# Reading a Nanobody Interface, One Mutation at a Time

What are we trying to hold on to? The target is a GntR family transcriptional regulator from Alteromonadales, and the sequence here may be just one domain of it. Proteins of this family are bacterial regulators that bind DNA.

Target sequence: MSDAENLLLEKRLRVFLDKDHALRDIIGYLCQNYNVGDKIPSERDLDIEVGYSRTKVREALIRLDCFGYIDISHGKANRLLKSFKAVLE

The binder is a nanobody, a single antibody domain that reaches its target through three loops, CDR1 to CDR3.

Starting binder sequence: EVQLVESGGGTVQPGGSLRLSCEVSGTDISNKVMGWDRQAPGKQRELVATITGRSRAKYADSVKGRFAISRDKDKNTVYLEMNNLKPEDTAVYYCDVWTWWSLLLGKPLSWGQGTQVTVSS

In silico complex, binder last:
Amino acid sequence: MSDAENLLLEKRLRVFLDKDHALRDIIGYLCQNYNVGDKIPSERDLDIEVGYSRTKVREALIRLDCFGYIDISHGKANRLLKSFKAVLE
Amino acid sequence: EVQLVESGGGTVQPGGSLRLSCEVSGTDISNKVMGWDRQAPGKQRELVATITGRSRAKYADSVKGRFAISRDKDKNTVYLEMNNLKPEDTAVYYCDVWTWWSLLLGKPLSWGQGTQVTVSS
Repeated sequence: MSDAENLLLEKRLRVFLDKDHALRDIIGYLCQNYNVGDKIPSERDLDIEVGYSRTKVREALIRLDCFGYIDISHGKANRLLKSFKAVLE
Repeated sequence: EVQLVESGGGTVQPGGSLRLSCEVSGTDISNKVMGWDRQAPGKQRELVATITGRSRAKYADSVKGRFAISRDKDKNTVYLEMNNLKPEDTAVYYCDVWTWWSLLLGKPLSWGQGTQVTVSS
């Protein structure tokens, strides 16, 4: 919740971006097509859009949920919670 | 190695039509974002149209309603149908291949040599 904690989370996310092409492309897709507060596509629809396996998409979404960028909801659409602007600089 | 070869450019009168083709080798376009850029002399390169793996198209406002992007997965080819052409559409048109990440960064993975489109009386 503090600014320092947010900066640490952003640094940790950047480390994953260096190695994880699926995570990169999911972030790129979300930035290009959605705004904060929007419902985003399901895992099934995302794997078609970004061209990665369901497993790779799920791992990326769980990571984004853990870092607070999306809200994964059971029985409802996932939702974009915050901007990636600070991570992208 | 990804290669893109554009064709179909030429000179037409205002109101005319052209169909550009882009043959792609070295990658499967089925799961890429394919695009057409253009650059007029002295102007910045402008992304004109994109088409996603689900065949959803997006267009710049300046061409919406006049241009149509499409693809043929079997031929690994992307098309740009340009109708009601105007002098301001005069440019070199480039086919390009993007990932979603590269779109965010503003630099395509690869692009072709371009094809000239000239709209003049």

Residues are numbered sequentially along each chain shown, not by an antibody scheme.

Where does the binder sit? On a helical surface of the target. Ile27, Val50 and Leu88 offer greasy contacts, Gly28 leaves room beside them, Gln32 and Asn33 are polar, and Asp25 and Glu49 carry negative charge. The binder's CDR3 supplies Trp100, Trp101, Leu103 and Leu104; its CDR2 supplies Arg54, Arg56 and Lys58.

Nothing here was measured: the structures are modelled, and each effect on binding is a computed judgment, drawn from how a structure prediction model rated the interface. Whether any of these designs really binds is unknown.

Each candidate is compared with the current lead, the best design so far.

## 1. T99S + W100F

Do T99S + W100F, neighbours in CDR3, strengthen or weaken the complex with the target? They are predicted to weaken it, by a large margin, so the starting design remains the current lead. There, Thr99 hydrogen-bonds to the target's Asp25. Trp100 packs against Asp25, Gly28, Tyr29, Gln32, Asn33 and Val50, and its side chain hydrogen-bonds to the backbone of Glu49. The model cannot place the new pair reliably. Phe keeps an aromatic ring but cannot make Trp's side-chain hydrogen bond, which may contribute; the pair leaves the cause open.

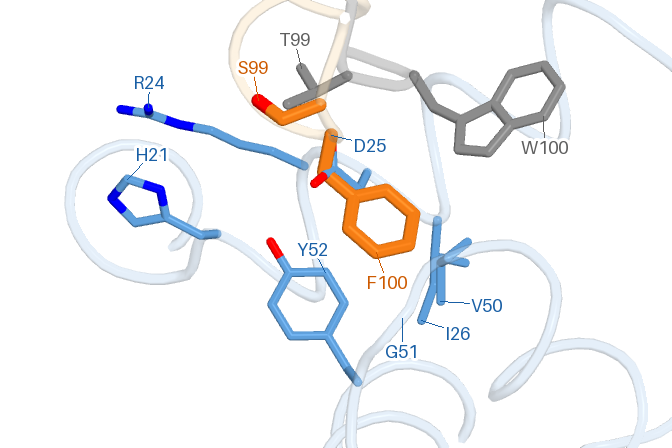
T99S + W100F laid onto the earlier design's pose, near the target's Asp25, Val50 and Tyr52, with the old side chains gray, the new ones orange and the target's residues blue. Only one of the repeated predictions is pictured each time, with dashes for its possible hydrogen bonds; some don't hold up in repeat predictions, and the text doesn't count them.

## 2. R54W + L104M

Could you be kind and say whether, after R54W + L104M, the binder attaches to the target better than before? No, it is predicted to attach far less well, and the lead is unchanged. Arg54, in CDR2, forms salt bridges with the target's Asp45 and Glu49 and packs on Ile48. Leu104, in CDR3, packs on Gly28, Cys31 and Leu88. Neither replacement gets a trustworthy position. Trp gives up Arg's positive charge beside two acids, a possible reason, but the two mutations are not separated.

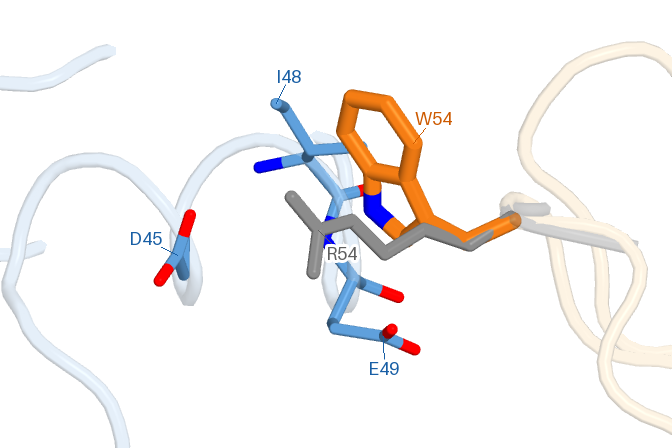
R54W laid onto the earlier design's pose, beside the target's Asp45, Ile48 and Glu49.

## 3. L104A

Tag the L104A candidate: better, worse or tie? Better, by prediction, and it becomes the current lead. Ala104 keeps only the packing on the target's Leu88, losing Gly28 and Cys31, while the binder's neighbouring Leu105 now packs on Leu88 too. Elsewhere, Arg54 loses its salt bridge with Asp45 and Trp100 its packing on Asn33. With fewer contacts at 104 itself, the gain probably comes from the smaller side chain easing the fit.

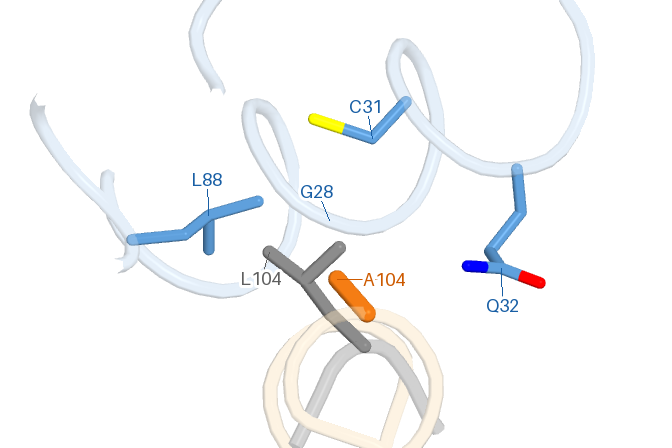
L104A near the target's Gly28, Cys31, Gln32 and Leu88.

## 4. N31T

Does N31T, in CDR1, strengthen or weaken the complex? It does neither, according to the prediction, and the lead stays. Asn31 has no lasting contact with the target, and neither does Thr31. Swapping one small polar residue for another away from the interface would be expected to change little.

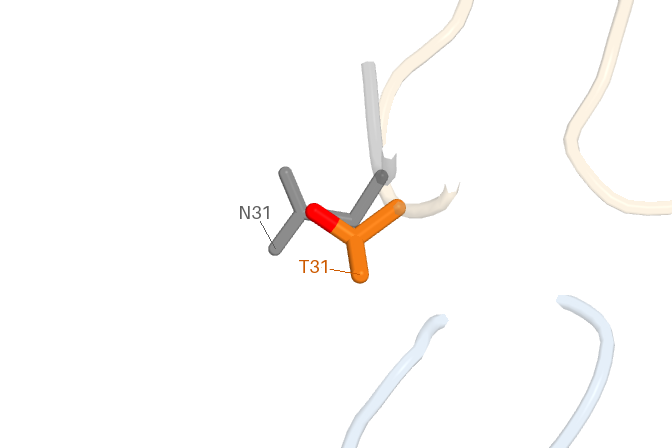
N31T, with no target residue close enough to be drawn.

## 5. T99Y + W100T

After T99Y + W100T, does the binder attach better than before? No, much less well, the model predicts, so the lead is kept. Thr99 now makes only slight contact with the target's Asp25. Trp100 still packs on Asp25, Gly28, Tyr29, Gln32 and Val50, and its side chain bonds to Glu49's backbone. The new residues have no dependable placement. Thr is small and has no aromatic ring to fill Trp's place, a plausible reason, though Tyr99 arrives at the same time.

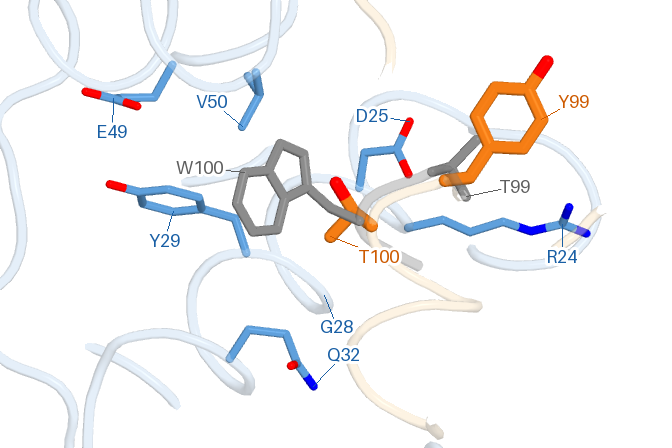
T99Y + W100T laid onto the earlier design's pose, around the target's Asp25, Tyr29, Gln32, Glu49 and Val50.

## 6. R56V + T99Q

Better, worse or tie for R56V + T99Q? Worse, and by a wide predicted margin; the lead does not move. Arg56, in CDR2, forms a salt bridge with the target's Glu49, whereas Thr99 only grazes Asp25. The model gives neither new side chain a firm position. Val carries no charge to answer Glu49, which probably hurts, but Gln99 could share the blame.

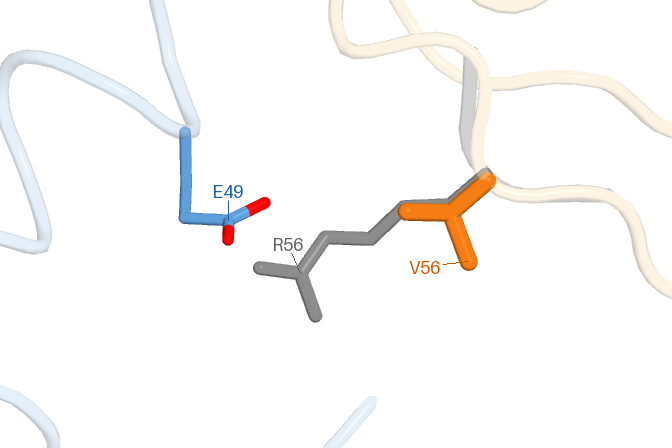
R56V laid onto the earlier design's pose, facing the target's Glu49.

## 7. T99S + W100P

Do T99S + W100P strengthen the complex or weaken it? The prediction is a strongly weakened complex, and the lead holds. Trp100's broad packing, from the target's Asp25 across to Val50, has no reliable counterpart once Pro takes its place. Pro is smaller and not aromatic, so it likely fills the space poorly. Is Ser99 also at fault? This pair alone cannot tell us.

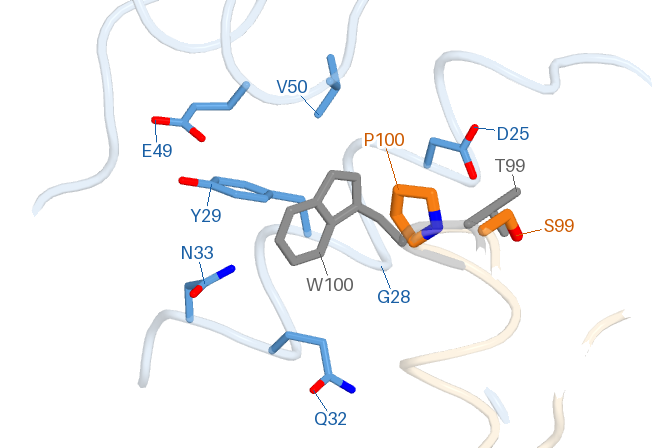
T99S + W100P among the target's Asp25, Tyr29, Gln32, Glu49 and Val50.

## 8. W100P

And with W100P by itself, is the binder expected to attach better than the current lead? No, far less well, and the lead remains. Thr99 is untouched here, so Pro100 is enough on its own to bring a large predicted loss. Trp's packing and its hydrogen bond to the backbone of the target's Glu49 are no longer modelled with confidence. The missing aromatic ring is again the likely reason.

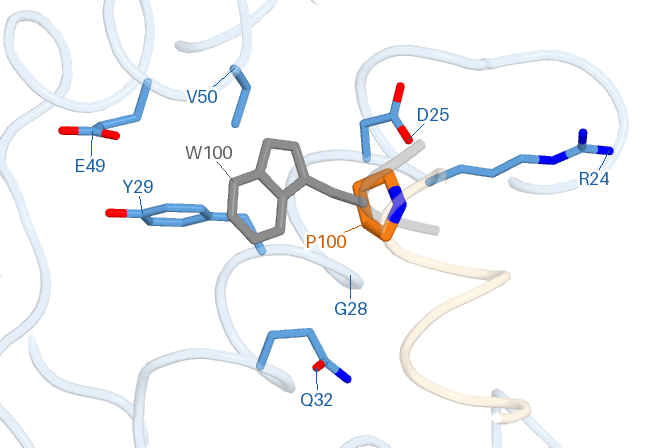
W100P laid onto the earlier design's pose, near the target's Asp25, Gly28, Tyr29, Glu49 and Val50.

## 9. T99R + L103F

How would you tag T99R + L103F: better, worse or tie? Worse, and the predicted drop is large; the lead stands. Yet look at the contacts. Arg99 packs on the target's His21 and Asp25, forms a salt bridge with Asp25 and hydrogen-bonds to Tyr52. Phe103 packs on Gln32, just as Leu103 did. These contacts do not explain the result, and they warn us that a longer list of contacts need not mean a better predicted interface.

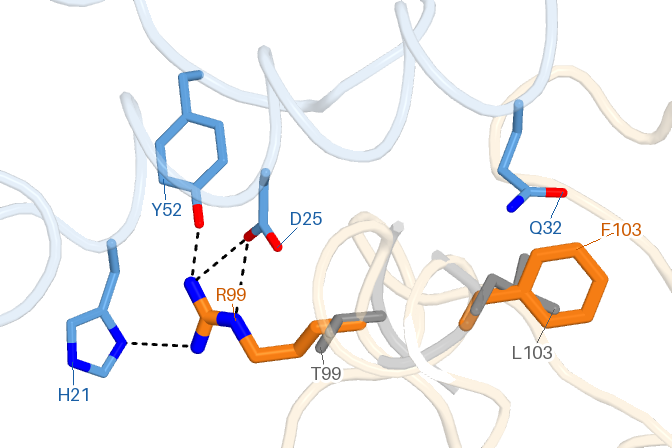
T99R + L103F beside the target's His21, Asp25, Gln32 and Tyr52.

## 10. R54D + L103F

Does the complex gain or lose strength with R54D + L103F? It loses a great deal, as predicted, and the lead is retained. Arg54 packs on the target's Ile48 and Glu49, and Leu103 on Gln32; neither replacement settles into a confident position. Asp54 would bring negative charge close to the negative Glu49, so repulsion is a reasonable inference. Phe103 came along too, and its share is unknown.

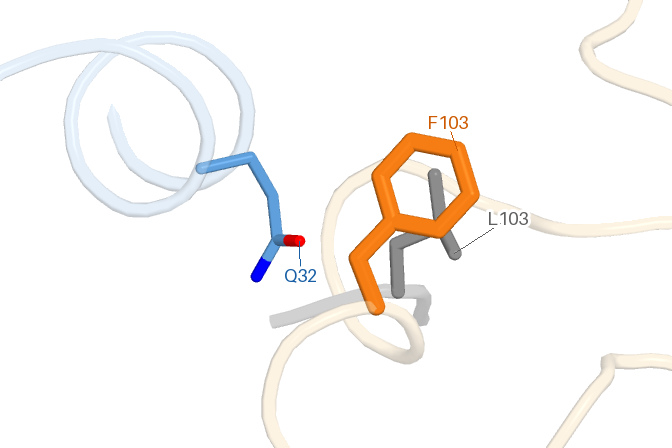
L103F laid onto the earlier design's pose, beside the target's Gln32.

## 11. W100I

Would you say that W100I helps the binder attach to the target? No, it is predicted to attach far less well, and the lead is unchanged. Ile is greasy, as Trp largely is, but the model finds no secure place for it among Asp25, Gly28, Tyr29, Gln32 and Val50 of the target. Greasiness alone seems insufficient here; the flat aromatic ring is probably what is missed.

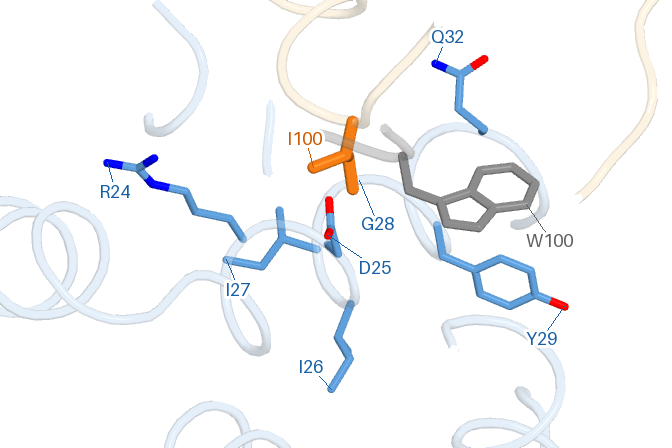
W100I laid onto the earlier design's pose, near the target's Asp25, Ile27, Gly28, Tyr29 and Gln32.

## 12. R54A + W100F

Which tag suits R54A + W100F: better, worse or tie? Better, the model predicts, and this candidate takes over as the current lead. Ala54 still packs on the target's Ile48 and Glu49. Phe100 keeps its backbone hydrogen bond to Asp25 and its packing on Asp25, Gly28, Tyr29 and Val50, but loses Gln32 and the side-chain bond to Glu49's backbone. The binder's Lys58 gains a hydrogen bond to Gln32's backbone. Phe probably works here because it stays aromatic, though the pair shares the credit. Phe100 fared badly beside Ser99 in the starting design, so its surroundings seem to matter.

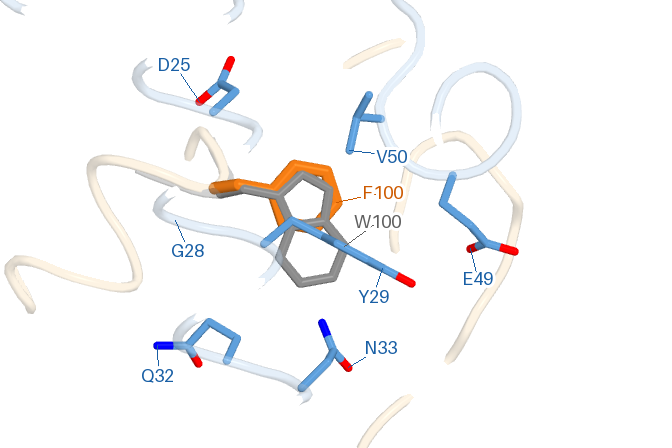
W100F near the target's Asp25, Gly28, Tyr29, Glu49 and Val50.

## 13. N31T + W98Y

Do N31T + W98Y strengthen or weaken the complex? They strengthen it, by prediction, and become part of the current lead. Neither position has a lasting contact with the target, before or after. The one recorded gain is elsewhere: the binder's Ala104 now also packs on Gly28. Since N31T alone made little difference in an earlier lead, W98Y may bring most of the benefit, but the contacts do not show how.

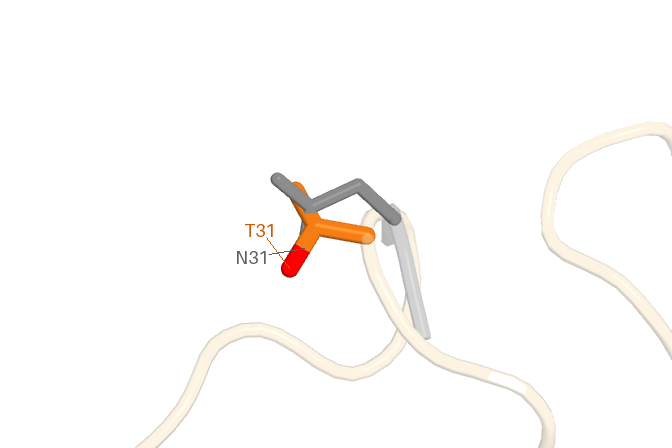
N31T, with no target residue close enough to be drawn.

## 14. S55G

With S55G, in CDR2, does the binder attach better than before? No, about as before, the model expects, and the lead stays. Ser55 does not steadily touch the target, nor does Gly55. Losing a small side chain that makes no contact would be expected to cost little.

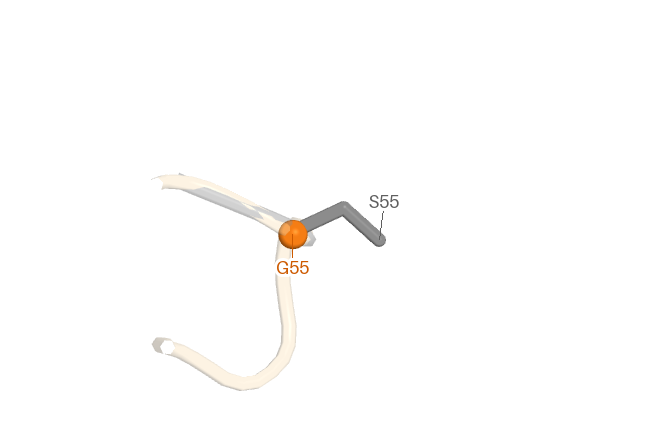
S55G, with no target residue close enough to be drawn.

## 15. F100V + A104Q

Better, worse or tie: what about F100V + A104Q? Far worse, on the prediction, so the lead is kept. Phe100 packs on the target's Asp25, Gly28, Tyr29 and Val50; Ala104 packs on Gly28 and Leu88. Both contacts become uncertain. Val lacks an aromatic ring, and Gln brings polar bulk towards greasy Leu88. Either could plausibly do harm, and the pair does not say which does.

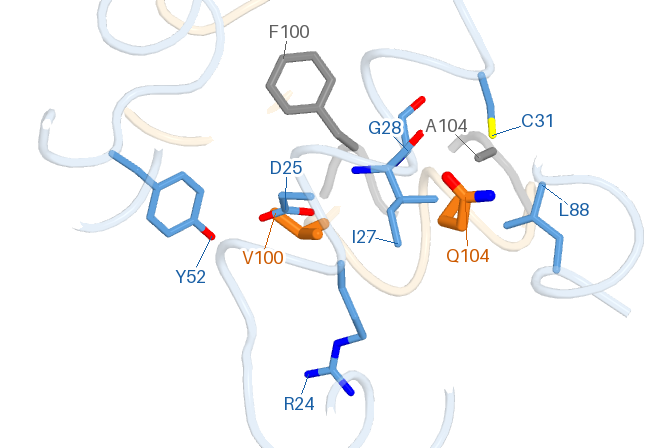
F100V + A104Q laid onto the earlier design's pose, near the target's Asp25, Gly28, Cys31 and Leu88.

## 16. A54I + F100L

Is the complex stronger or weaker with A54I + F100L? Much weaker, by prediction, and the lead remains. Ile54 packs on both Ile48 and Glu49 of the target, where Ala54 touched only Glu49. Leu100 keeps the backbone hydrogen bond to Asp25 and the packing on Asp25, Tyr29 and Val50, but loses Gly28. That is a small change in contacts for so large a drop. The lost aromatic ring is a likely factor, with Ile54's part unresolved.

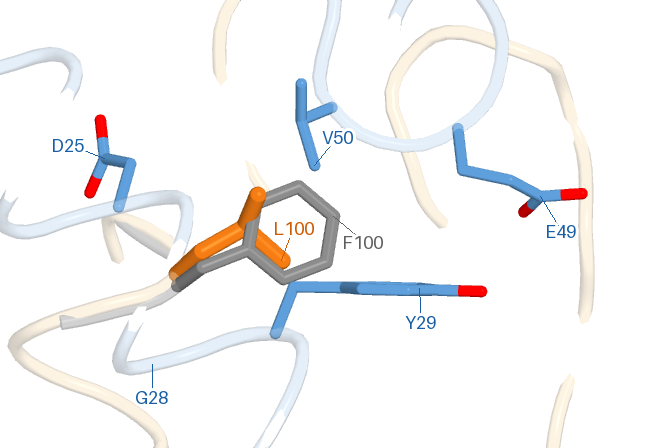
F100L beside the target's Asp25, Gly28, Tyr29, Glu49 and Val50.

## 17. R56Y + W101H

Does the binder attach better after R56Y + W101H? No, far less well, the model predicts, and the lead is not replaced. Arg56 packs on the target's Glu49 and forms a salt bridge with it. Trp101 packs on Leu17, Arg24, Ile27 and Leu88, with a backbone hydrogen bond to Asp25. Neither new side chain is placed with confidence. Tyr lacks Arg's positive charge, and His is smaller and more polar than Trp; both losses may count.

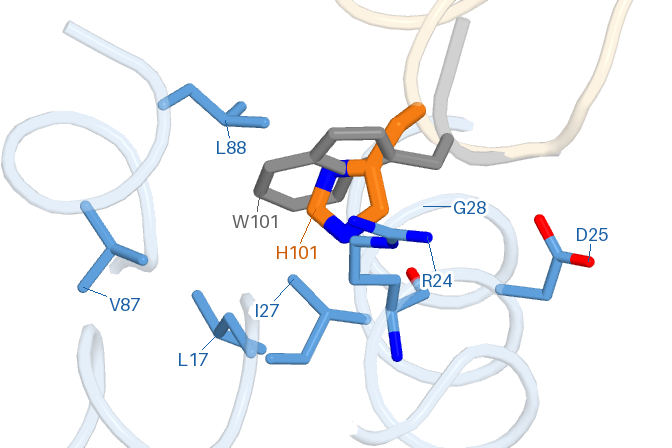
W101H laid onto the earlier design's pose, near the target's Leu17, Arg24, Ile27 and Leu88.

## The best design overall

Which design is left standing? The one from candidate 13, which differs from the start by N31T + R54A + W98Y + W100F + L104A. It is predicted to bind far better than the starting design, through an interface modelled with confidence.

Final binder sequence: EVQLVESGGGTVQPGGSLRLSCEVSGTDISTKVMGWDRQAPGKQRELVATITGASRAKYADSVKGRFAISRDKDKNTVYLEMNNLKPEDTAVYYCDVYTFWSLALGKPLSWGQGTQVTVSS

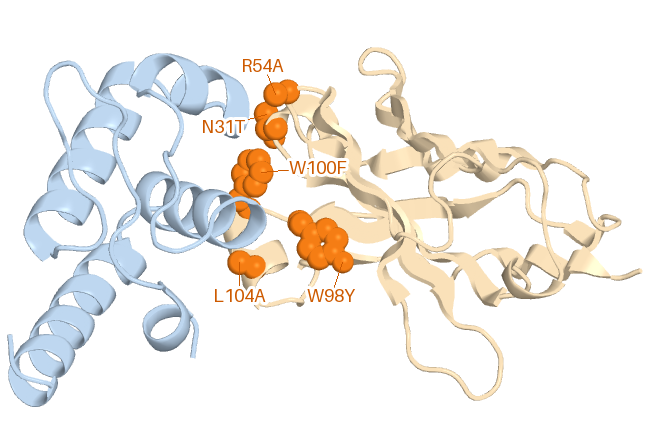
The whole final complex, with the target pale blue, the binder pale orange and the side chains that differ from the start shown as orange spheres.

## What this target wants from a binder

Which positions carry the interface? Mostly CDR3, with help from CDR2. At 100, the predictions favor an aromatic side chain against the target's Asp25, Gly28, Tyr29 and Val50. Phe serves in the final design and Trp served before it. Pro and Ile each failed alone; Thr, Val and Leu failed in pairs.

At 104, they favor something small near Gly28 and Leu88. Ala helped on its own, while the larger Met and Gln appeared only in losing pairs. At 101, keep Trp for the greasy patch of Leu17, Ile27 and Leu88; His fared badly, though alongside another mutation.

In CDR2, the predictions favor a positive charge at 56 to meet Glu49, since both uncharged replacements sat in losing pairs. Lys58, never varied, hydrogen-bonds to Asn33 and to Gln32's backbone. Position 54 does not need its charge: Ala is accepted, whereas Trp, Asp and Ile all came in losing pairs.

What should be avoided? Be wary of replacing Thr99 or Leu103, as every candidate that did so lost, though always with a second mutation. Positions 31 and 55 look tolerant, and Tyr98 looks favorable for reasons the contacts leave unexplained. Above all, do not simply count contacts: on this target, fit appears to matter more than number.